The target is UPF0102 protein CK544_05325, from Planctomycetota.

Target sequence: MCAAFPPHRHGREDFAHTLAAMEPTSNSLSRAEIGVAGERAAAQYLADRGYTVMERNLRIGDDEADIVAMAPGGAVAIVEVKTRRGPWNPEERVDAVKQGNLVRLAATLLERPEFHDRMFQFDVVAVSVETDGTLTVLHWPHAFDAGGTPW

Starting minibinder sequence: MKVLELDKLNPEDRKIVSEVMNKAREALGLSEPPEKPVIAFDDAETLRRILSGLPSELVDKVVKIFEASQ

Backbone model:
Amino acid sequence: MCAAFPPHRHGREDFAHTLAAMEPTSNSLSRAEIGVAGERAAAQYLADRGYTVMERNLRIGDDEADIVAMAPGGAVAIVEVKTRRGPWNPEERVDAVKQGNLVRLAATLLERPEFHDRMFQFDVVAVSVETDGTLTVLHWPHAFDAGGTPW
Amino acid sequence: MKVLELDKLNPEDRKIVSEVMNKAREALGLSEPPEKPVIAFDDAETLRRILSGLPSELVDKVVKIFEASQ
Repeated sequence: MCAAFPPHRHGREDFAHTLAAMEPTSNSLSRAEIGVAGERAAAQYLADRGYTVMERNLRIGDDEADIVAMAPGGAVAIVEVKTRRGPWNPEERVDAVKQGNLVRLAATLLERPEFHDRMFQFDVVAVSVETDGTLTVLHWPHAFDAGGTPW
Repeated sequence: MKVLELDKLNPEDRKIVSEVMNKAREALGLSEPPEKPVIAFDDAETLRRILSGLPSELVDKVVKIFEASQ
């Protein structure tokens, strides 16, 4: 008499415990989701500081800028966003190759009429995403220049 | 989000906060920062958590600087 017990009650209890243990929290974000959250936070932070965000994830050839924004002083900021989960302990670098790529992207933008007479600056924004979803932003305006060496 | 602008701090306080910013700057491979680096955070508890990898005396000083600047 298999019918003495509903066939799925034991299985449902097991699945219910598993589902409860797997309920999403802010600390369960994947690396990709953390990157998206960080870029979104950086864009919001810049807007709150008086930047006008113009582009996100702008790609020109092989070069990509995370954010292109007009800074409050009228310069165009090419912004590299670095995102980390947990306390800030930056192990990622904005190396000379990445800096050169962003400088090349800025040089291409200078050829466009809307950018022709603009000053450019290169900003770095580092975002820490805490386990509860709270954020901290470190911002270096003018983090490097087009001189070909790190500052 | 709350903001701590280093260029608006007195020289002693700026030196303390800059130590935190310099650790991050060096890890990112950046040379000298511009004069106006910025820390933005949701609240003092969040700031304290992010700085928790540093000596507690340094963290306490940074949190005090933030609270005094409010």

All structures and binding outcomes described here are computed predictions, not measurements.

## Trial 1: Position 24

The mutation A to I at position 24, in the binder's first helix, increases predicted affinity. Alanine rests against target W88 and W140, and isoleucine keeps both contacts while also reaching target L138. The larger, branched side chain probably fills this hydrophobic patch more completely. The variant becomes the incumbent, the best design so far and the basis for the next trial.

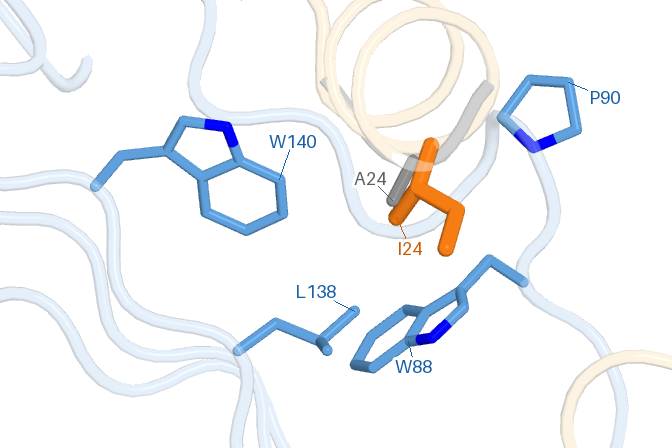
A to I at position 24 beside target W88, P90, L138 and W140, with the old side chain gray, the new one orange and target residues blue. Throughout, dashed lines are the polar contacts of just the one model drawn; the text goes by what most predictions agree on, which may be fewer bonds.

## Trial 2: Positions 25 and 30

Combining R to A at position 25, in the first helix, with L to M at position 30, in the following loop, has a negative predicted effect. Binder A25 still meets target W140, while M30 trades target V94 for W140. Hydrogen bonds to target H142 and T134 disappear elsewhere. Neither mutation can be blamed individually, and neither is kept.

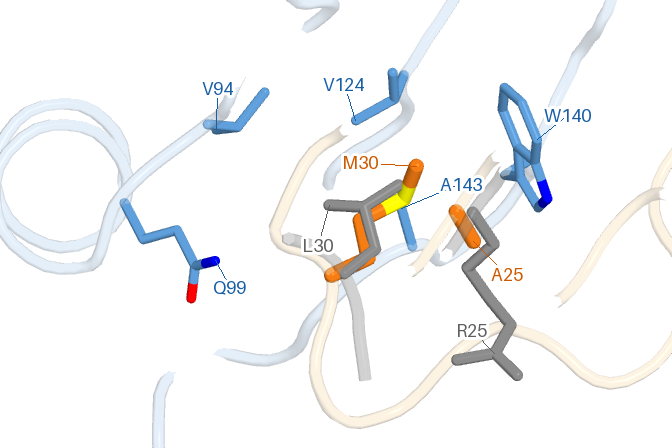
R to A at position 25 and L to M at position 30, with target V94, V124, W140 and A143.

## Trial 3: Position 27

The calculation disfavors A to Q at position 27, in the first helix. Both side chains only graze the target loop around N89 and P90, so local contacts explain little. Farther away, binder P34 and E35 lose their hold on target H142. The incumbent stands.

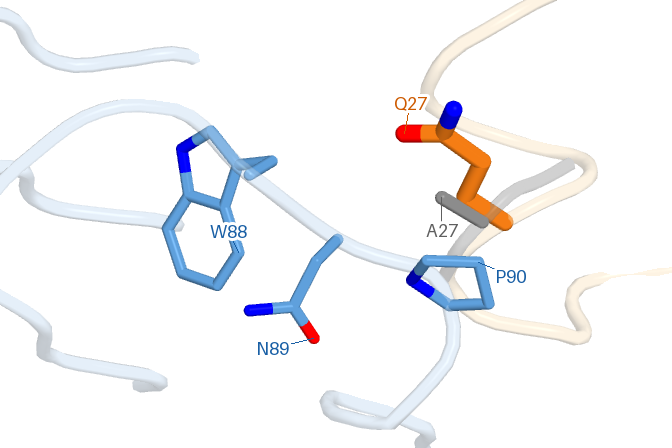
A to Q at position 27, near target W88, N89 and P90.

## Trial 4: Positions 31 and 35

Two loop mutations, S to V at position 31 and E to L at position 35, are together expected to reduce affinity. Binder S31 brushes target A143, and E35 lies against target P141 and hydrogen-bonds to H142. Neither replacement keeps a stable contact, suggesting that the added hydrophobic groups find nowhere to settle on the target. Both are dropped.

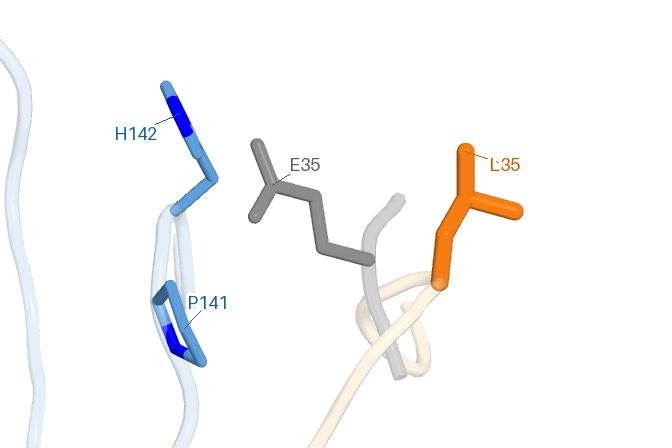
E to L at position 35, alongside target P141 and H142.

## Trial 5: Position 28

With L to N at position 28, at the end of the first helix, predicted affinity decreases sharply. Leucine sits against target W88, E92 and W140, and its backbone hydrogen-bonds to that of target V94. The variant cannot be placed reliably on the target, plausibly because a polar amide is a poor substitute for a hydrophobic anchor between tryptophans. Leucine stays.

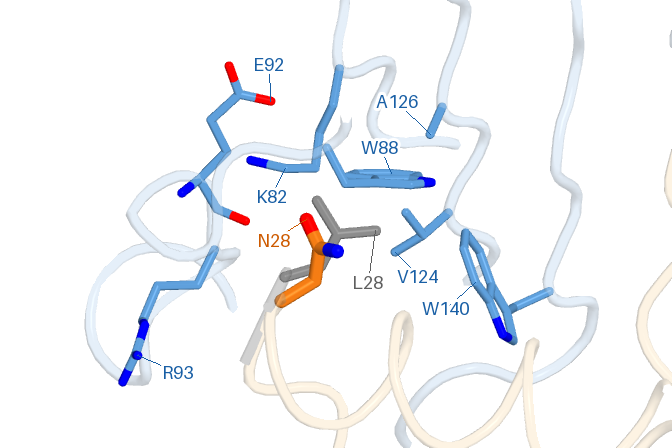
L to N at position 28, among target K82, W88, E92 and W140.

## Trial 6: Position 50

In the second helix, I to A at position 50 has a large positive predicted effect. Isoleucine contacts target S128, E130 and T136, whereas alanine touches only T136. Nearby, binder T46 gains contact with target L135 and a backbone hydrogen bond to T136, although the binder's long loop loses contacts with target W140 and H142. Removing hydrophobic bulk from a polar surface may let the helix seat better. This variant becomes the incumbent.

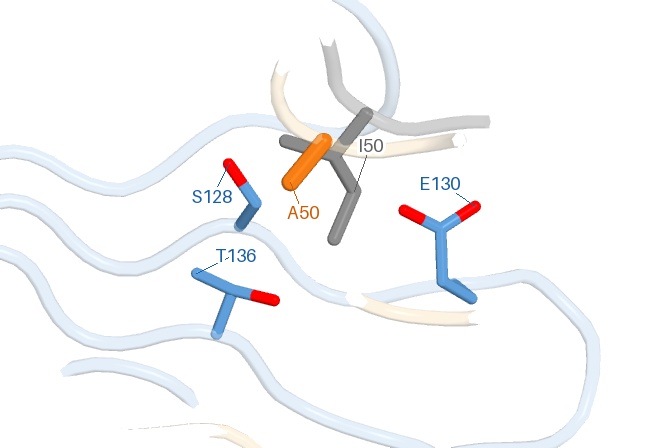
I to A at position 50, facing target S128, E130 and T136.

## Trial 7: Position 42

The mutation D to P at position 42, in the loop after the second strand, is strongly disfavored by the calculation. Aspartate contacts target T134 and hydrogen-bonds to the backbone of L135 through both its main chain and its side chain. Proline has neither an amide hydrogen nor a carboxylate and loses both bonds, which probably loosens this end of the strand pairing. The incumbent is unchanged.

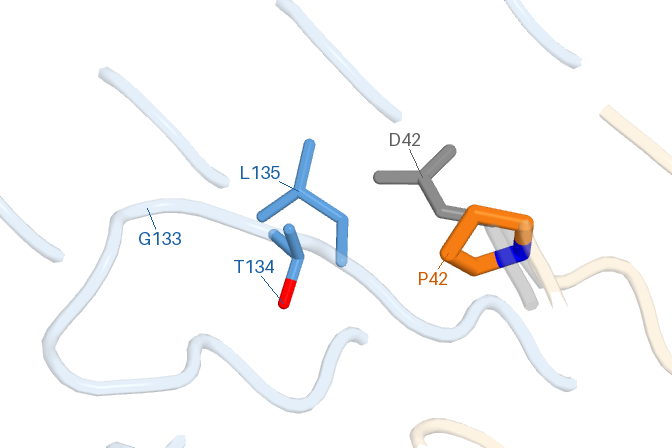
D to P at position 42, next to target G133, T134 and L135.

## Trial 8: Positions 38 and 40

Introducing V to Y at position 38 and A to M at position 40 is expected to reduce affinity greatly. The original second-strand residues lean on target Y45 and pair with the backbones of target H139 and V137, respectively. The variant yields no dependable binding geometry. Larger side chains may crowd Y45 and pry the strands apart, though their separate effects are unknown. Neither is retained.

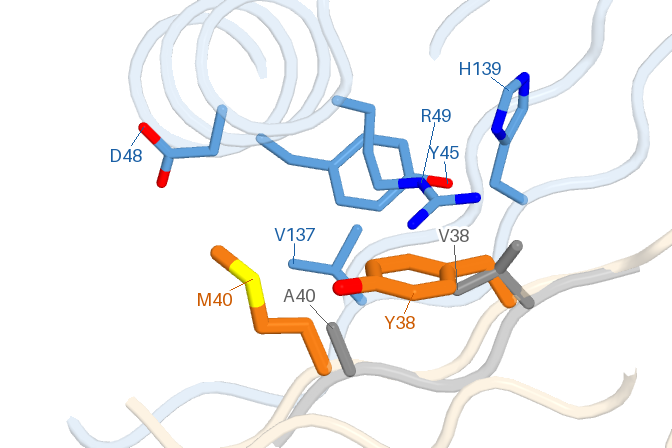
V to Y at position 38 and A to M at position 40, with target Y45, R49, V137 and H139.

## Trial 9: Position 42

For D to Y at position 42, the predicted effect is strongly negative. Tyrosine preserves this loop residue's contact with target T134 and its main-chain bond to L135, but loses the side-chain hydrogen bond. Since proline also lacks that bond, the aspartate carboxylate itself appears to matter. Binder D42 remains.

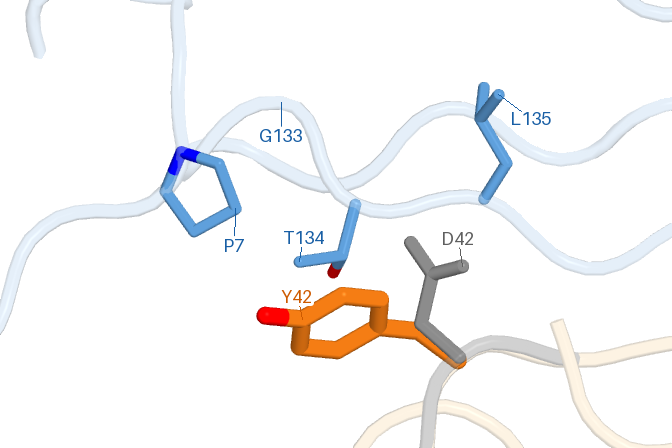
D to Y at position 42, near target P7, G133, T134 and L135.

## Trial 10: Positions 21 and 42

When M to L at position 21 accompanies D to K at position 42, predicted affinity decreases markedly. In the first helix, leucine only skims target L138 and W140, which methionine contacts firmly. Lysine still touches target T134 but makes neither hydrogen bond to L135. This fits the other replacements of binder D42, although position 21 may also contribute. The pair is discarded.

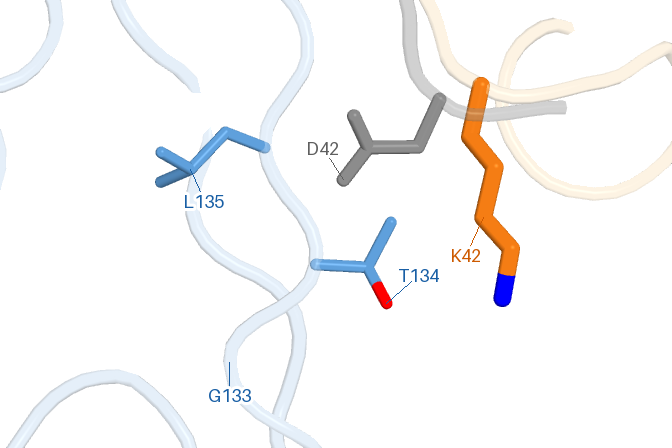
D to K at position 42, beside target G133, T134 and L135.

## Trial 11: Positions 5 and 28

The pairing of E to Y at position 5 with L to Y at position 28 is disfavored by the calculation. On the first strand, a salt bridge to target R49 gives way to a hydrogen bond. Binder Y28 keeps target W140 and the backbone bond to V94, but exchanges W88 for K82, E92 and A126. The new contacts may not repay the lost charge pair and tryptophan contact. The incumbent holds.

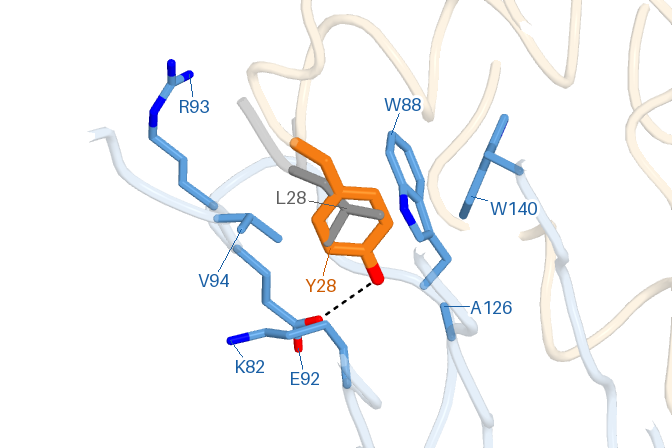
L to Y at position 28, among target K82, W88, E92, A126 and W140.

## Trial 12: Position 25

Changing R to Q at position 25, in the first helix, leaves predicted affinity about the same. Both side chains lie against target W140, and glutamine adds a hydrogen bond to it. Such a bond may do little more than replace one to water. The mutation is not carried forward.

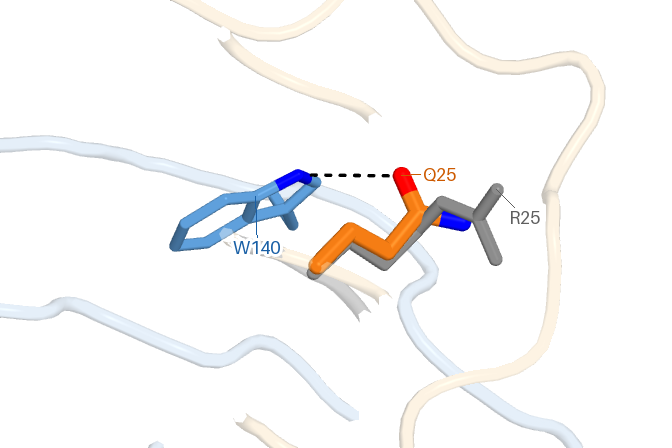
R to Q at position 25, against target W140.

## Trial 13: Position 46

In the second helix, T to F at position 46 is expected to reduce affinity substantially. Threonine hydrogen-bonds to target T134 and T136 and touches L135. Phenylalanine contacts target E130 and T134 without those bonds, and binder R49 loses its salt bridge to target D132. A bulky ring seems to disrupt a polar network that suits a small hydroxyl side chain, and threonine is retained.

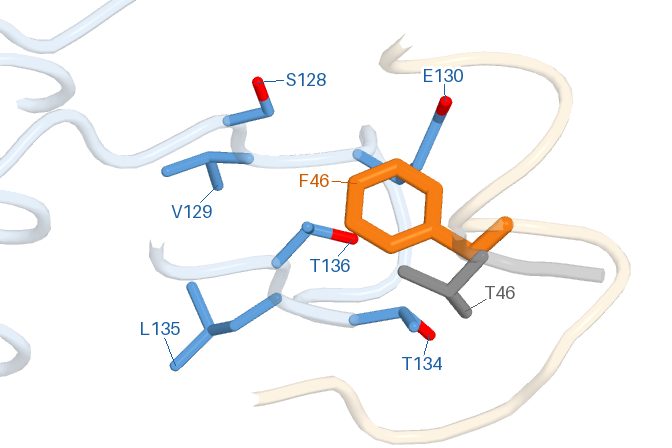
T to F at position 46, with target E130, T134, L135 and T136.

## Trial 14: Positions 5 and 24

Together, E to W at position 5 and I to L at position 24 have a negative predicted effect. Tryptophan on the first strand still touches target R49 but cannot form a salt bridge. Leucine on the first helix keeps target W88 and W140 but misses L138, the contact gained with isoleucine. Either loss could account for the result, and neither mutation is adopted.

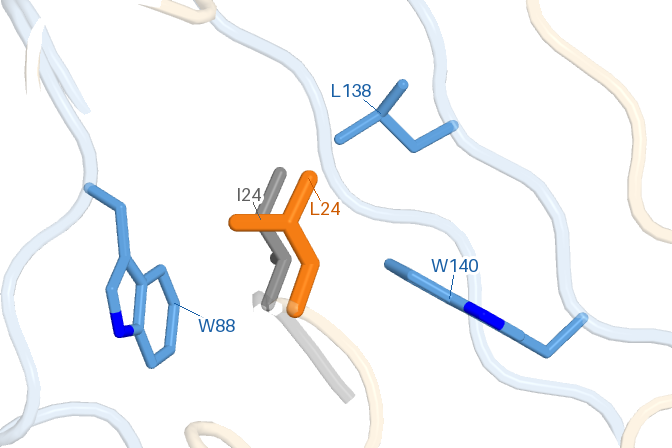
I to L at position 24, beside target W88, L138 and W140.

## Trial 15: Position 56

The mutation S to K at position 56 is essentially neutral in the calculation. This third-helix position makes no persistent target contact with either side chain, so the added charge presumably has no partner. The incumbent keeps serine.

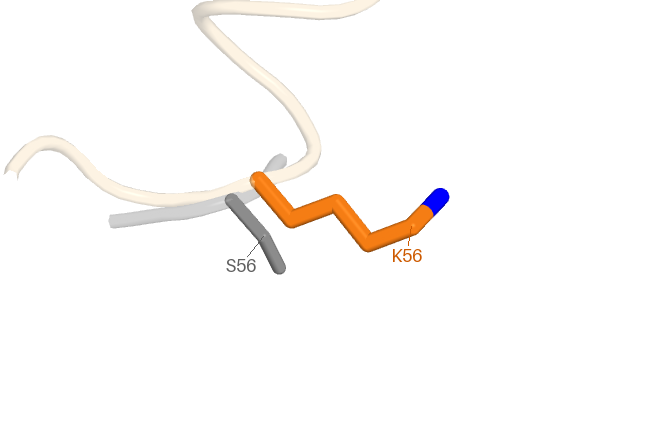
S to K at position 56, with no target residue close enough to be drawn.

## Trial 16: Positions 3 and 40

With V to D at position 3 and A to Y at position 40, one on each strand, predicted affinity decreases steeply. Binder D3 forms a salt bridge to target R49, which valine scarcely reaches, but binder E5 loses its own. Binder Y40 keeps alanine's contacts and adds a hydrogen bond to target D48. The salt bridge is thus only relocated, and bulk at position 40 may again be costly, although the contacts do not explain so large a drop. Both mutations are set aside.

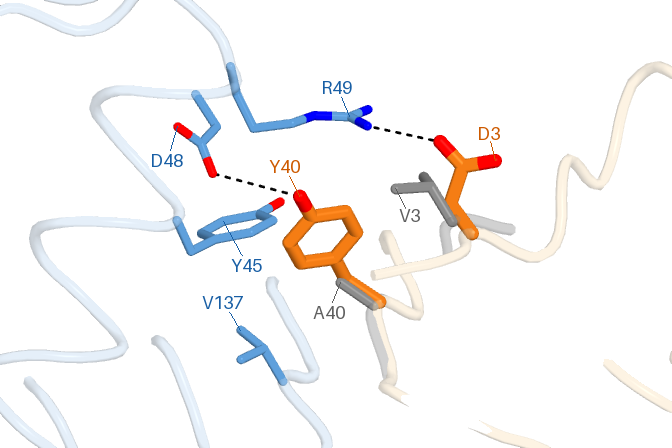
V to D at position 3 and A to Y at position 40, with target Y45, D48, R49 and V137.

## Trial 17: Position 50

The second-helix mutation A to N at position 50 has a large negative predicted effect. Alanine meets only target T136, while asparagine hydrogen-bonds to target R84, S128, E130 and T136. However, binder T46 loses its backbone bond to target T136, which is also absent with isoleucine at position 50. Small size therefore seems to matter more here than polarity, and alanine stays.

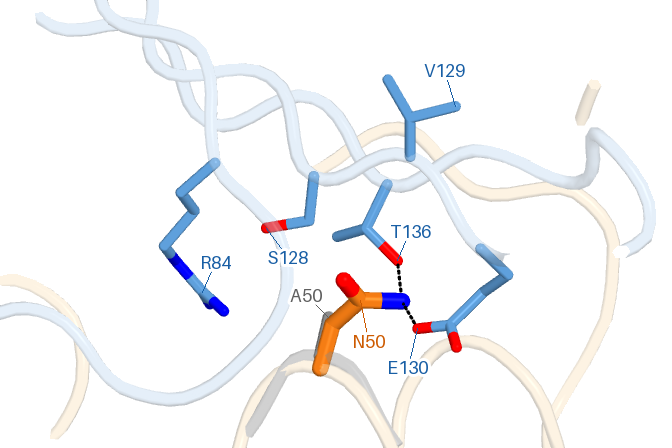
A to N at position 50, facing target R84, S128, E130 and T136.

## Trial 18: Positions 32 and 37

In the long loop, E to K at position 32 and P to A at position 37 are jointly expected to enhance affinity. Glutamate places a negative charge near target D145. Lysine instead forms a salt bridge with it, lies along target H142, A143 and F144, and pairs with the A143 backbone. Position 37 stays in marginal contact with the target. Charge reversal is the likelier cause, but it is not tested alone. Both mutations enter the incumbent.

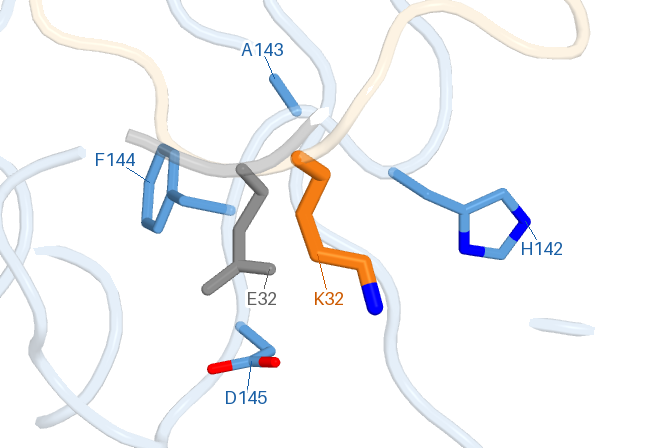
E to K at position 32, alongside target H142, A143, F144 and D145.

## Trial 19: Position 1

At the binder's N terminus, M to W at position 1 is disfavored by the calculation. Tryptophan retains methionine's contacts with target L135 and V137, reaches Y45 and hydrogen-bonds to D48. These gains do not explain the outcome, though a rigid ring may fit less easily than a flexible chain. Methionine is kept.

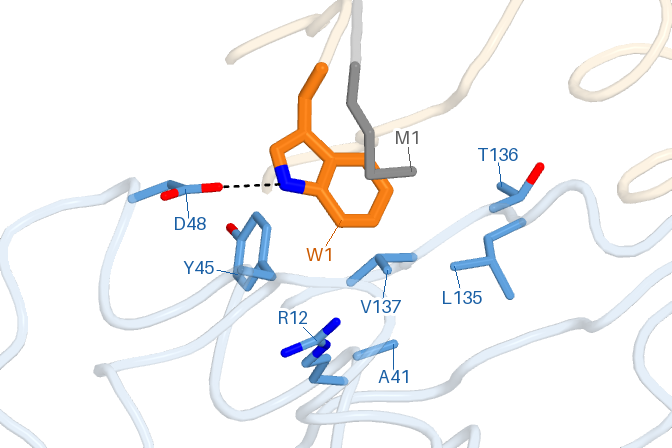
M to W at position 1, among target Y45, D48, L135 and V137.

## What the predictions favor

The best design overall is the incumbent from trial 18, whose predicted affinity is far above that of the start. It carries A to I at position 24, E to K at position 32, P to A at position 37 and I to A at position 50.

Final sequence: MKVLELDKLNPEDRKIVSEVMNKIREALGLSKPPEKAVIAFDDAETLRRALSGLPSELVDKVVKIFEASQ

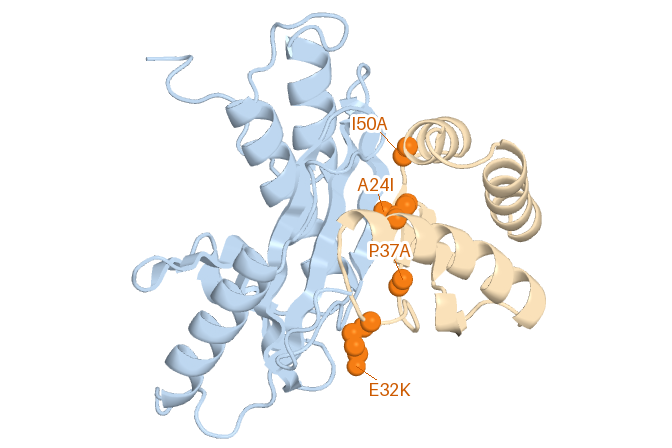
The final complex, with the target pale blue, the binder pale orange and side chains that differ from the start as orange spheres.

The predictions favor a binder whose residues 38 to 42 pair with the target backbone from L135 to H139. Compact side chains at binder positions 38 and 40 appear to suit target Y45, and aspartate is preferred at position 42, where its side chain bonds to the target backbone. Hydrophobic binder residues M21, I24, L28 and L30 cover the target patch formed by W88, V94, L138 and W140. Against the polar surface around target T134 and T136, the calculation prefers small residues, threonine at position 46 and alanine at position 50. Complementary charges border these regions: binder E5 meets target R49, binder K32 meets target D145, and binder R49 meets target E130 and D132.

The same predictions argue against a small polar residue at position 28, replacement of aspartate at position 42 and added bulk at positions 46 and 50. Less directly, the paired mutations caution against large residues at positions 38 and 40 and a negative charge near target D145. Extra contacts alone do not reliably raise predicted affinity, particularly when they come at the expense of existing hydrogen bonds or salt bridges.